The target is a type II secretion system protein GspG C-terminal domain-containing protein from Verrucomicrobiales.

Target sequence: MTRRNQIFLLLGIVSLVASFYFGRPDQAKQAPTPPPAPVEIVRPPPVPAPDSSPIIALPVTEAAATLNATDTLPADDLSTLDLLFAEFRKNHGGNPVGENEEITAALLGKNPKHLAYLPASGPFLDGSRKLIDRWGTPYVFHSLTASRTEIRSAGPDRELWTGDDVTLTP

Starting binder sequence: QLEVIIREEPSYTSYTLKDKDGEILTFIPIPKEKKDLQKIIAKQLEKILYGEIDPKDFNVEKYL

The predicted pose of the binder on its target:
Amino acid sequence: MTRRNQIFLLLGIVSLVASFYFGRPDQAKQAPTPPPAPVEIVRPPPVPAPDSSPIIALPVTEAAATLNATDTLPADDLSTLDLLFAEFRKNHGGNPVGENEEITAALLGKNPKHLAYLPASGPFLDGSRKLIDRWGTPYVFHSLTASRTEIRSAGPDRELWTGDDVTLTP
Amino acid sequence: QLEVIIREEPSYTSYTLKDKDGEILTFIPIPKEKKDLQKIIAKQLEKILYGEIDPKDFNVEKYL
């Protein structure tokens, strides 16, 4: 009972269940076990060199330029995004993975091959460099497999997982 | 060592699995109302973290 509450998200939304957002760290109530937190991995990460290689825009960026256009439909946008993932997969062995910002960055050329699948600007990007639907809500990408990513738009009500969501599950 | 990051959003909880180099292996957003699915996913990721199953054998679609 008490352990279940400490293990569940009631206590541990931020990486470690035990204490951060219920107001205080507890000195003796260290959550017992899993996860072994993002422990200080003592191995220092490789120091990344600044990446100055030029980003090369691929022809598929012309299709991506139609995202959120007034003469297309929301389902067309999802099909276009899936096309970008397919082109990415051809060059990288799998779809980009991560939160919206990370996927967007990868499509903009922050990937090992420095290839861009999105134009650098357009109505499909917000000020935080997230891919947004026609109503300004960031897409949610669910990585089902290395080759299949579910794309979810919140739709007109701008609320995810409601009746007007637009989804593509390839 | 693998890492699991759990984040709460207004309508979903997300689970991110990273490898030892910081590369994201998977990203799983689960609606908040699907509590049983959240428990299943969290348990599977825990098994991956402790080496009980291989990350490449994990298939989230199995539970969707």

All structures and binding effects described here are computed predictions, and none has been measured.

## Mutant 1: positions 7 and 27

The binder receives R to K at position 7 and F to Y at position 27, and the mutant ranks higher than the starting design. On the binder's first strand, K7 keeps the salt bridge that R7 makes with target E99. On its third strand, Y27 lies against target G98 and E99 as F27 does, and retains the hydrogen bond between its backbone and that of target S143. The pose shifts, but the conserved contacts do not explain the gain. Both replacements are carried forward in what is now the current lead.

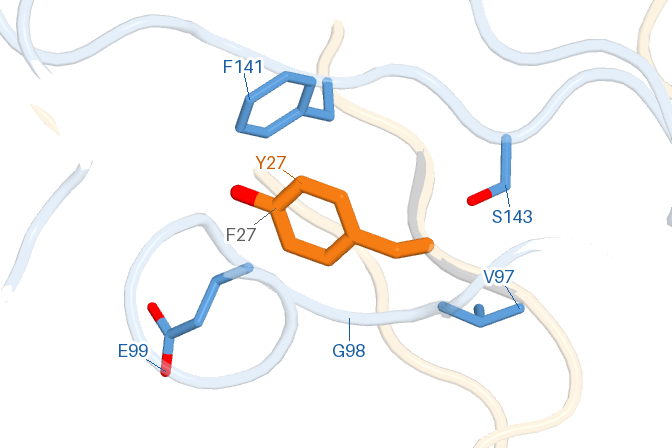
F to Y at position 27 near target V97, G98, E99, F141 and S143, with the old binder laid onto the new pose, the old side chain gray, the new one orange and target residues blue. In every panel, a dashed line is a polar contact in that particular model; a bond that most other predictions lack is treated as absent in the text.

## Mutant 2: positions 18, 25 and 27

With K to P at position 18, L to F at 25 and Y to V at 27, computed binding goes down sharply. No reliable bound arrangement emerges. Valine may be too short to cover target G98 and E99 as the ring of Y27 does. Binder L25 only grazes target V97, and K18 has no steady partner, although proline there could disrupt the second strand by removing a backbone hydrogen-bond donor. The current lead stands.

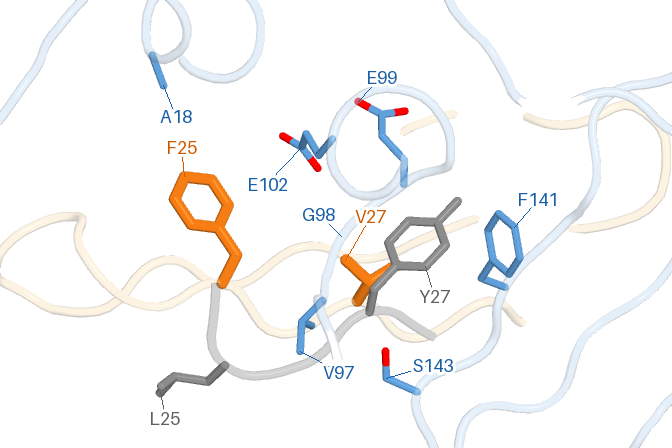
Y to V at position 27 and L to F at 25, laid onto the earlier pose near target V97, G98, E99 and S143.

## Mutant 3: positions 1, 3 and 27

Replacing Q with E at position 1, E with S at 3 and Y with R at 27 makes the modelled interaction much weaker. The binder's placement becomes uncertain. Its Q1 only brushes target I7 and its E3 has no consistent contact, so suspicion falls on position 27. Arginine might seem a good partner for target E99, but a flexible, charged chain may substitute poorly for a flat ring over target G98.

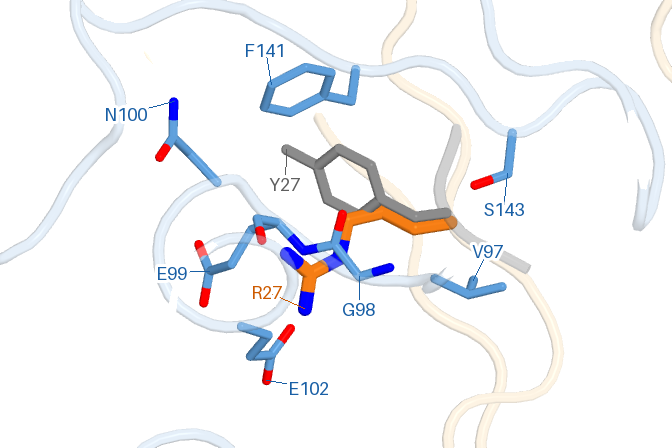
Y to R at position 27, laid onto the earlier pose near target G98, E99, E102 and S143.

## Mutant 4: positions 4 and 31

The pair V to I at position 4 and P to Y at 31 is computed to be strongly unfavorable. In the current lead, V4 makes no lasting target contact, while P31, on the third strand, rests against target W161. Proline rings stack well on aromatic faces. A larger tyrosine may spoil that fit, though the mutant yields no dependable pose in which to check.

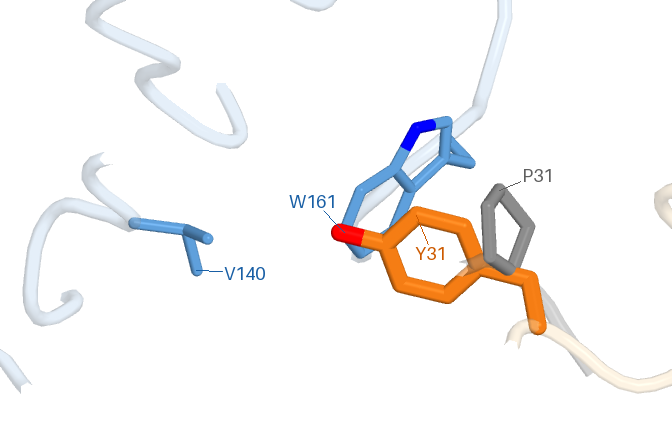
P to Y at position 31, laid onto the earlier pose beside target V140 and W161.

## Mutant 5: positions 7, 11 and 26

This mutant combines K to R at position 7, S to P at 11 and T to R at 26, and it ranks far lower. Its binding mode is unresolved. Arginine at 7 already pairs with target E99 in the starting design, making it an unlikely sole cause. Binder S11 lightly touches target L160 and W161 from a loop, and T26 lightly touches target V97 and S143 from the third strand. Proline could distort that loop, but the effects cannot be separated.

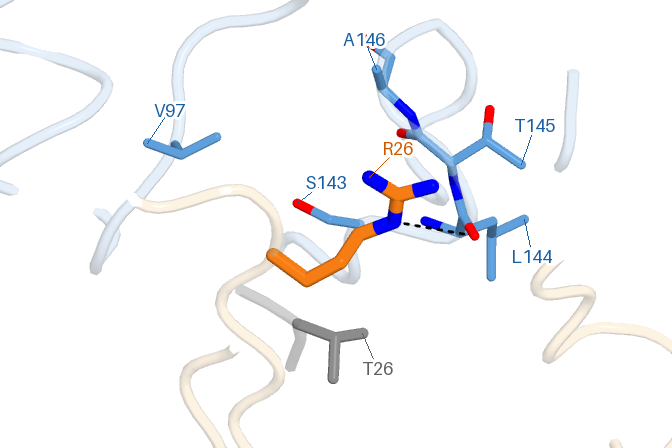
T to R at position 26, with target V97, S143, L144, T145 and A146.

## Mutant 6: positions 3, 61 and 64

After E to N at position 3, E to A at 61 and L to Y at 64, computed binding falls steeply. The pose moves, and N3 remains without a steady partner. In the binder's C-terminal loop, Y64 meets target H142 as L64 does. A61 still touches target L144 but cannot form the salt bridge from E61 to target R148, and that lost charge pair is the most visible cost.

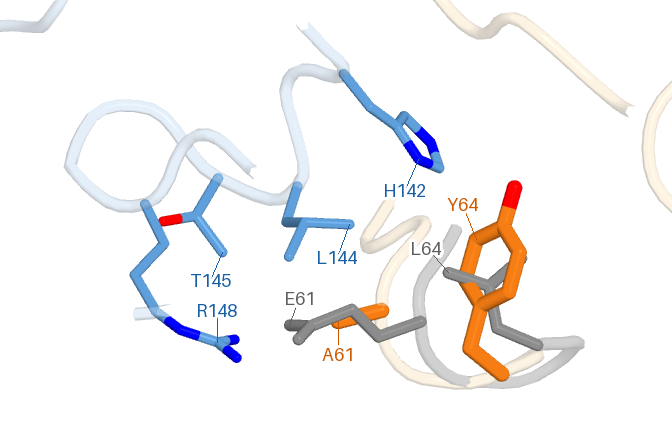
E to A at position 61 and L to Y at 64, with target H142, L144, T145 and R148.

## Mutant 7: positions 1 and 12

The modelled interaction gets far weaker with Q to N at position 1 and Y to R at 12. No convincing complex forms. Y12, on the binder's second strand, sits against target V140, L160 and W161. Arginine brings a charge to this hydrophobic patch, a likelier problem than shortening the peripheral Q1.

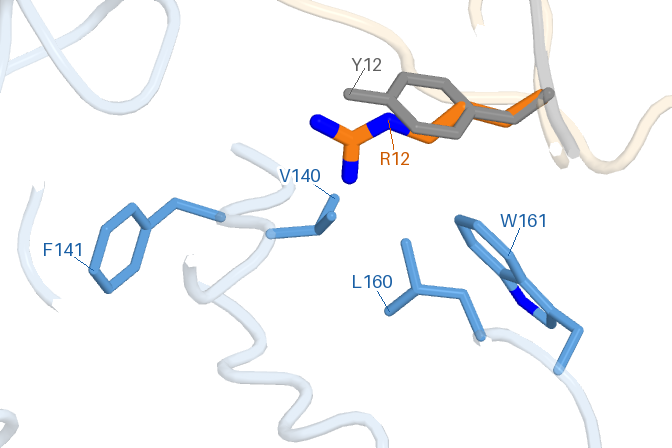
Y to R at position 12, laid onto the earlier pose near target V140, F141, L160 and W161.

## Mutant 8: positions 1, 12 and 61

Here Q to E at position 1 accompanies Y to W at 12 and E to M at 61, and the mutant ranks much lower. The docking is uncertain. Tryptophan keeps position 12 aromatic but may be too bulky beside target L160 and W161. Methionine could lie against target L144, yet has no charge to offer target R148. Either change could be responsible.

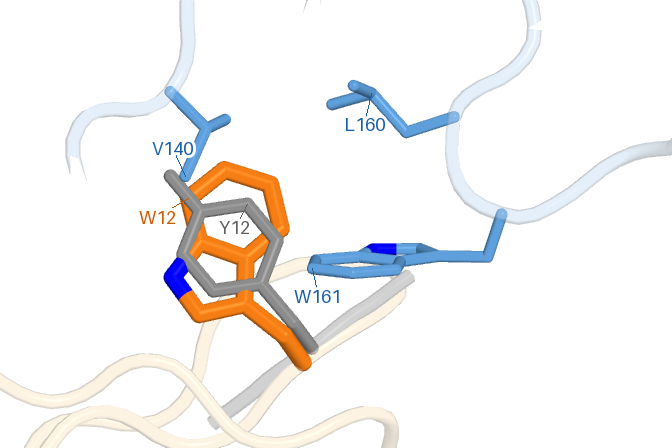
Y to W at position 12, with target V140, L160 and W161.

## Mutant 9: positions 26 and 60

Changing T to N at position 26 and V to Y at 60 is computed to be very unfavorable. N26 makes the same faint contacts as threonine with target V97 and S143. In the C-terminal loop, Y60 reaches target H142 as well as L144, the partner of V60. However, the pose shifts and binder Y27 loses its backbone hydrogen bond with target S143. The added bulk may come at the expense of strand pairing.

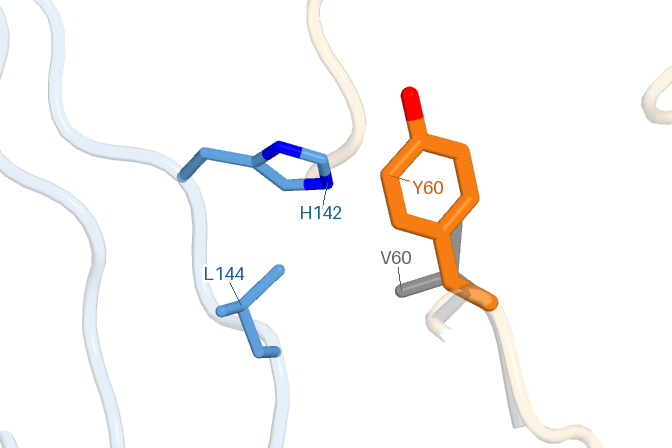
V to Y at position 60 beside target H142 and L144, with the old binder laid onto the new pose.

## Mutant 10: positions 12 and 61

Y to I at position 12, together with E to F at 61, sends computed binding far down. The binder finds no well-defined position. Both new side chains are hydrophobic, but isoleucine lacks the broad ring that faces target V140, L160 and W161, and phenylalanine cannot pair with target R148. Greasiness alone appears insufficient, although neither replacement is tested separately.

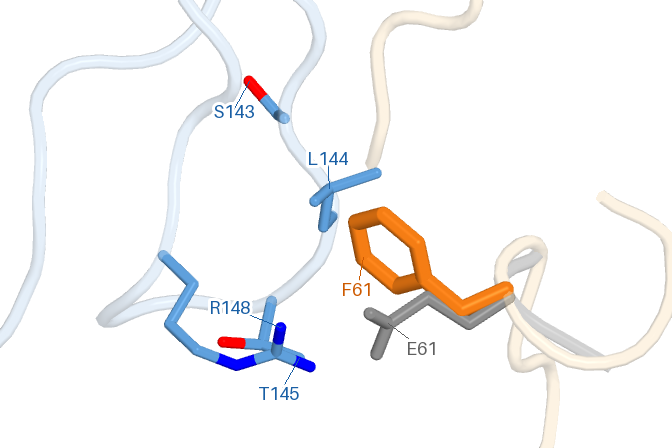
E to F at position 61, laid onto the earlier pose near target S143, L144, T145 and R148.

## Mutant 11: positions 4, 31 and 64

A mutant with V to M at position 4, P to I at 31 and L to T at 64 ranks far below the current lead. Its pose cannot be trusted. Isoleucine, like tyrosine earlier, removes the compact proline ring from target W161, while threonine offers target H142 less nonpolar surface than L64. Both replacements of P31 come with a change at position 4, so an effect on the binder's first strand is also possible.

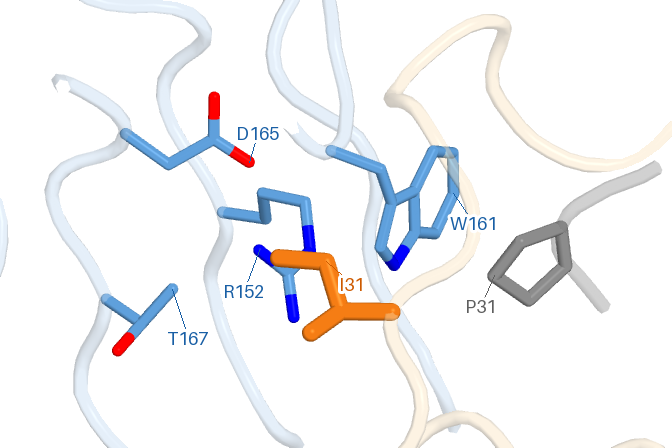
P to I at position 31, laid onto the earlier pose near target R152, W161, D165 and T167.

## Mutant 12: positions 4 and 11

With V to F at position 4 and S to V at 11, the modelled interaction weakens greatly. No clear binding mode remains. Binder V4 has no steady target contact and S11 only skims target L160 and W161, so lost contacts explain little. Valine, like proline, may suit this loop less well than serine, or phenylalanine may disturb the fold.

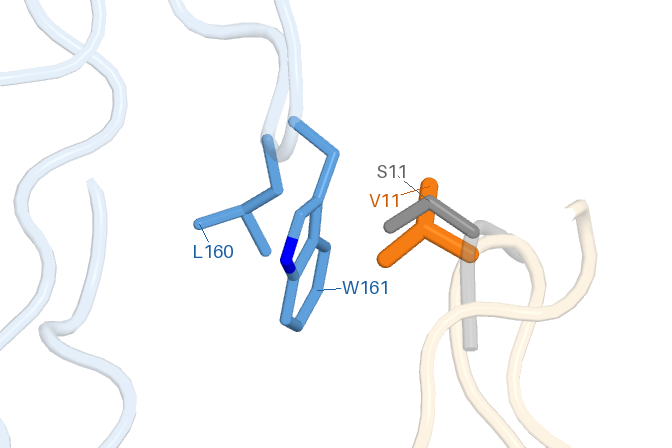
S to V at position 11, laid onto the earlier pose beside target L160 and W161.

## Mutant 13: positions 3, 7 and 12

The combination of E to R at position 3, K to G at 7 and Y to F at 12 is computed to be highly unfavorable. The complex is poorly defined. Glycine removes the side chain that pairs with target E99 and tends to destabilize strands. Phenylalanine removes only the hydroxyl of Y12, and arginine reverses a charge with no steady target partner. Position 7 is a plausible culprit, but is not isolated.

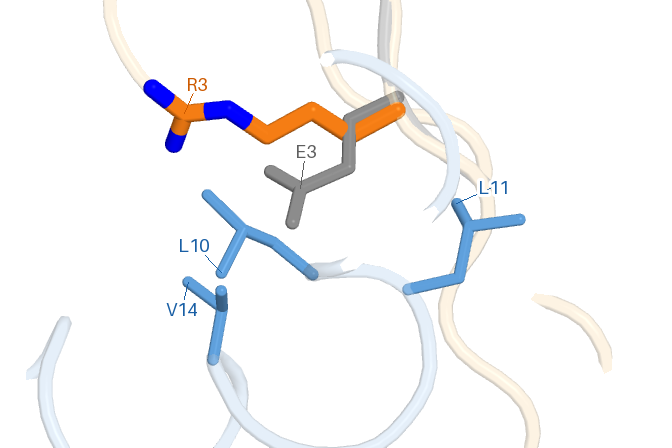
E to R at position 3, laid onto the earlier pose near target L10, L11 and V14.

## Mutant 14: positions 7, 27 and 37

Computed binding drops heavily on replacing K with R at position 7, Y with R at 27 and L with Y at 37. The binder's location is again in doubt. L37, in its helix, has no regular target contact. As in mutant 3, the ring over target G98 and E99 is gone, supporting the inference that extra positive charge cannot stand in for it.

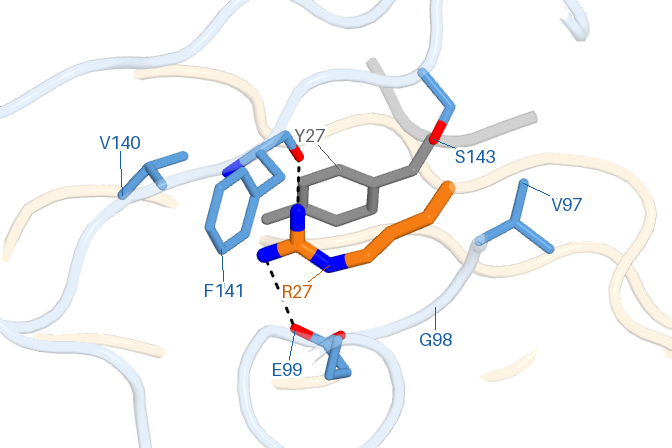
Y to R at position 27, with target V97, G98, E99, V140, F141 and S143.

## Mutant 15: positions 3 and 28

E to R at position 3 and I to Y at 28 produce a much lower ranking. R3 finds no stable partner. On the third strand, I28 sits firmly against target H142, whereas Y28 only brushes target H142 and S143. The pose shifts, relieving a close approach of like charges between binder E9 and target E99 but breaking the backbone bond from binder Y27 to target S143. The larger ring may push the strands apart.

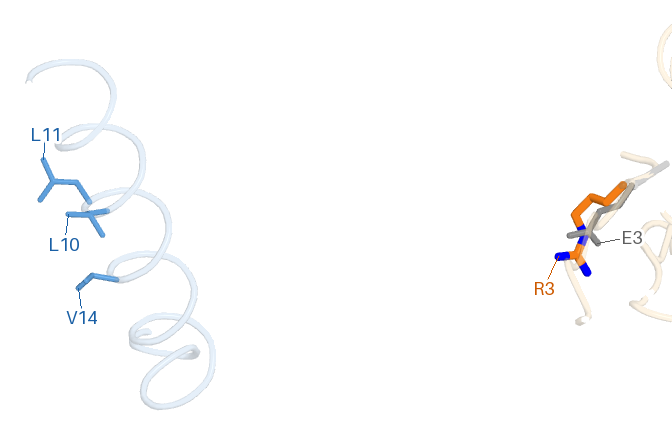
E to R at position 3, with target L10, L11 and V14.

## Mutant 16: positions 29 and 60

For P to A at position 29 with V to S at 60, the modelled interaction is far weaker. P29, on the third strand, nestles against target V140 and H142. In the shifted pose, A29 instead touches target W161 and hydrogen-bonds through its backbone to target H142. S60 trades valine's nonpolar contact with target L144 for hydrogen bonds to target H142 and the backbone of S143 and L144. Binder E9 also moves clear of target E99. These apparent gains may not repay the lost hydrophobic contact and proline rigidity, and the current lead is still mutant 1.

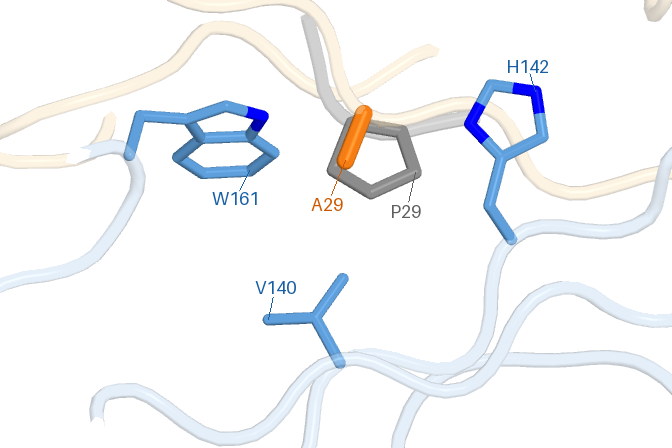
P to A at position 29 near target V140, H142 and W161, with the old binder laid onto the new pose.

## Mutant 17: positions 24, 26 and 50

With I to P at position 24, T to R at 26 and Y to N at 50, computed binding goes up. Where T26 makes only glancing contact, R26 lies along target S143, T145 and A146 and hydrogen-bonds to the backbone of target S143, L144 and T145. Arginine's long chain and donor-rich tip suit exposed backbone carbonyls. The loop residue P24 keeps target V97 but gives up the contacts of I24 with target G98 and E102. Helix position 50 has no steady target contact before or after.

As the pose adjusts, binder Y27 gains a further backbone hydrogen bond to target S143, P29 reaches target W161, N59 meets target T145, and E9 leaves target E99. Binder Y12 loses target V140, and L64 loses target H142. R26 is the likeliest contributor, but its presence in the much lower-ranked mutant 5 suggests that the accompanying replacements matter. All three replacements enter the current lead.

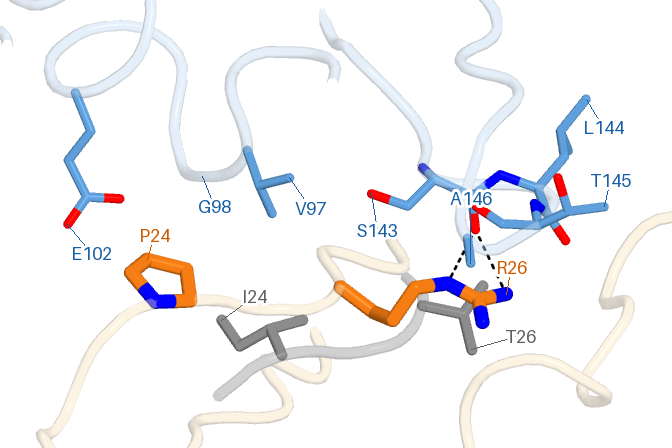
T to R at position 26 and I to P at 24, with target V97, G98, E102 and S143 to A146.

## Mutant 18: positions 1, 43 and 61

Adding Q to G at position 1, K to E at 43 and E to S at 61 is computed to be markedly unfavorable. Neither the binder's first residue nor helix position 43 holds a target contact before or after. The pose shifts, and S61 touches target L78 in place of L144 and R148. As with every other replacement of E61, the charge that pairs with target R148 is removed, a probable cost. The replacements are discarded.

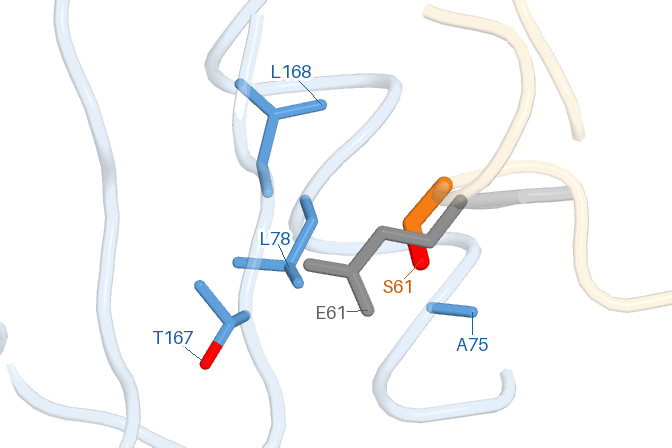
E to S at position 61 near target A75, L78, T167 and L168, with the old binder laid onto the new pose.

## The resulting design

The best design overall is mutant 17, which ranks far higher than the start and has a confidently predicted interface. It carries R to K at position 7, I to P at 24, T to R at 26, F to Y at 27 and Y to N at 50.

Final binder sequence: QLEVIIKEEPSYTSYTLKDKDGEPLRYIPIPKEKKDLQKIIAKQLEKILNGEIDPKDFNVEKYL

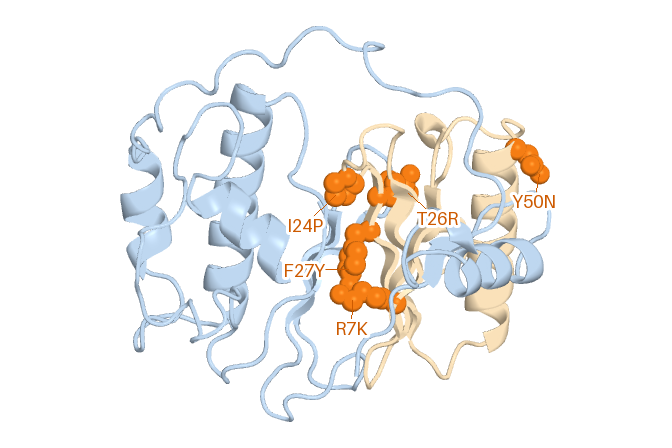
The whole final complex, with the target pale blue, the binder pale orange and side chains that differ from the start as orange spheres.

The predictions favor a binder whose third strand pairs with the target backbone at S143. Along that strand, they favor arginine at 26 to reach the backbone of target S143 to T145, an aromatic ring at 27 over target G98 and E99, isoleucine at 28 against target H142, and prolines at 29 and 31 across target V140, H142 and W161. Binder Y12 covers target L160 and W161, while V60 holds target L144 through both nonpolar contact and a backbone hydrogen bond. Salt bridges flank the site, from a positive residue at 7 to target E99 and from glutamate at 61 to target R148.

Since every mutant carries several replacements, these preferences remain inferences. The predictions argue against removing either charge pair, the ring at 27 or the prolines at 29 and 31, and against replacing binder S11 or Y12. They also disfavor bulky rings at 28 or 60, which coincide with broken strand pairing, and trading close nonpolar contact for hydrogen bonds alone.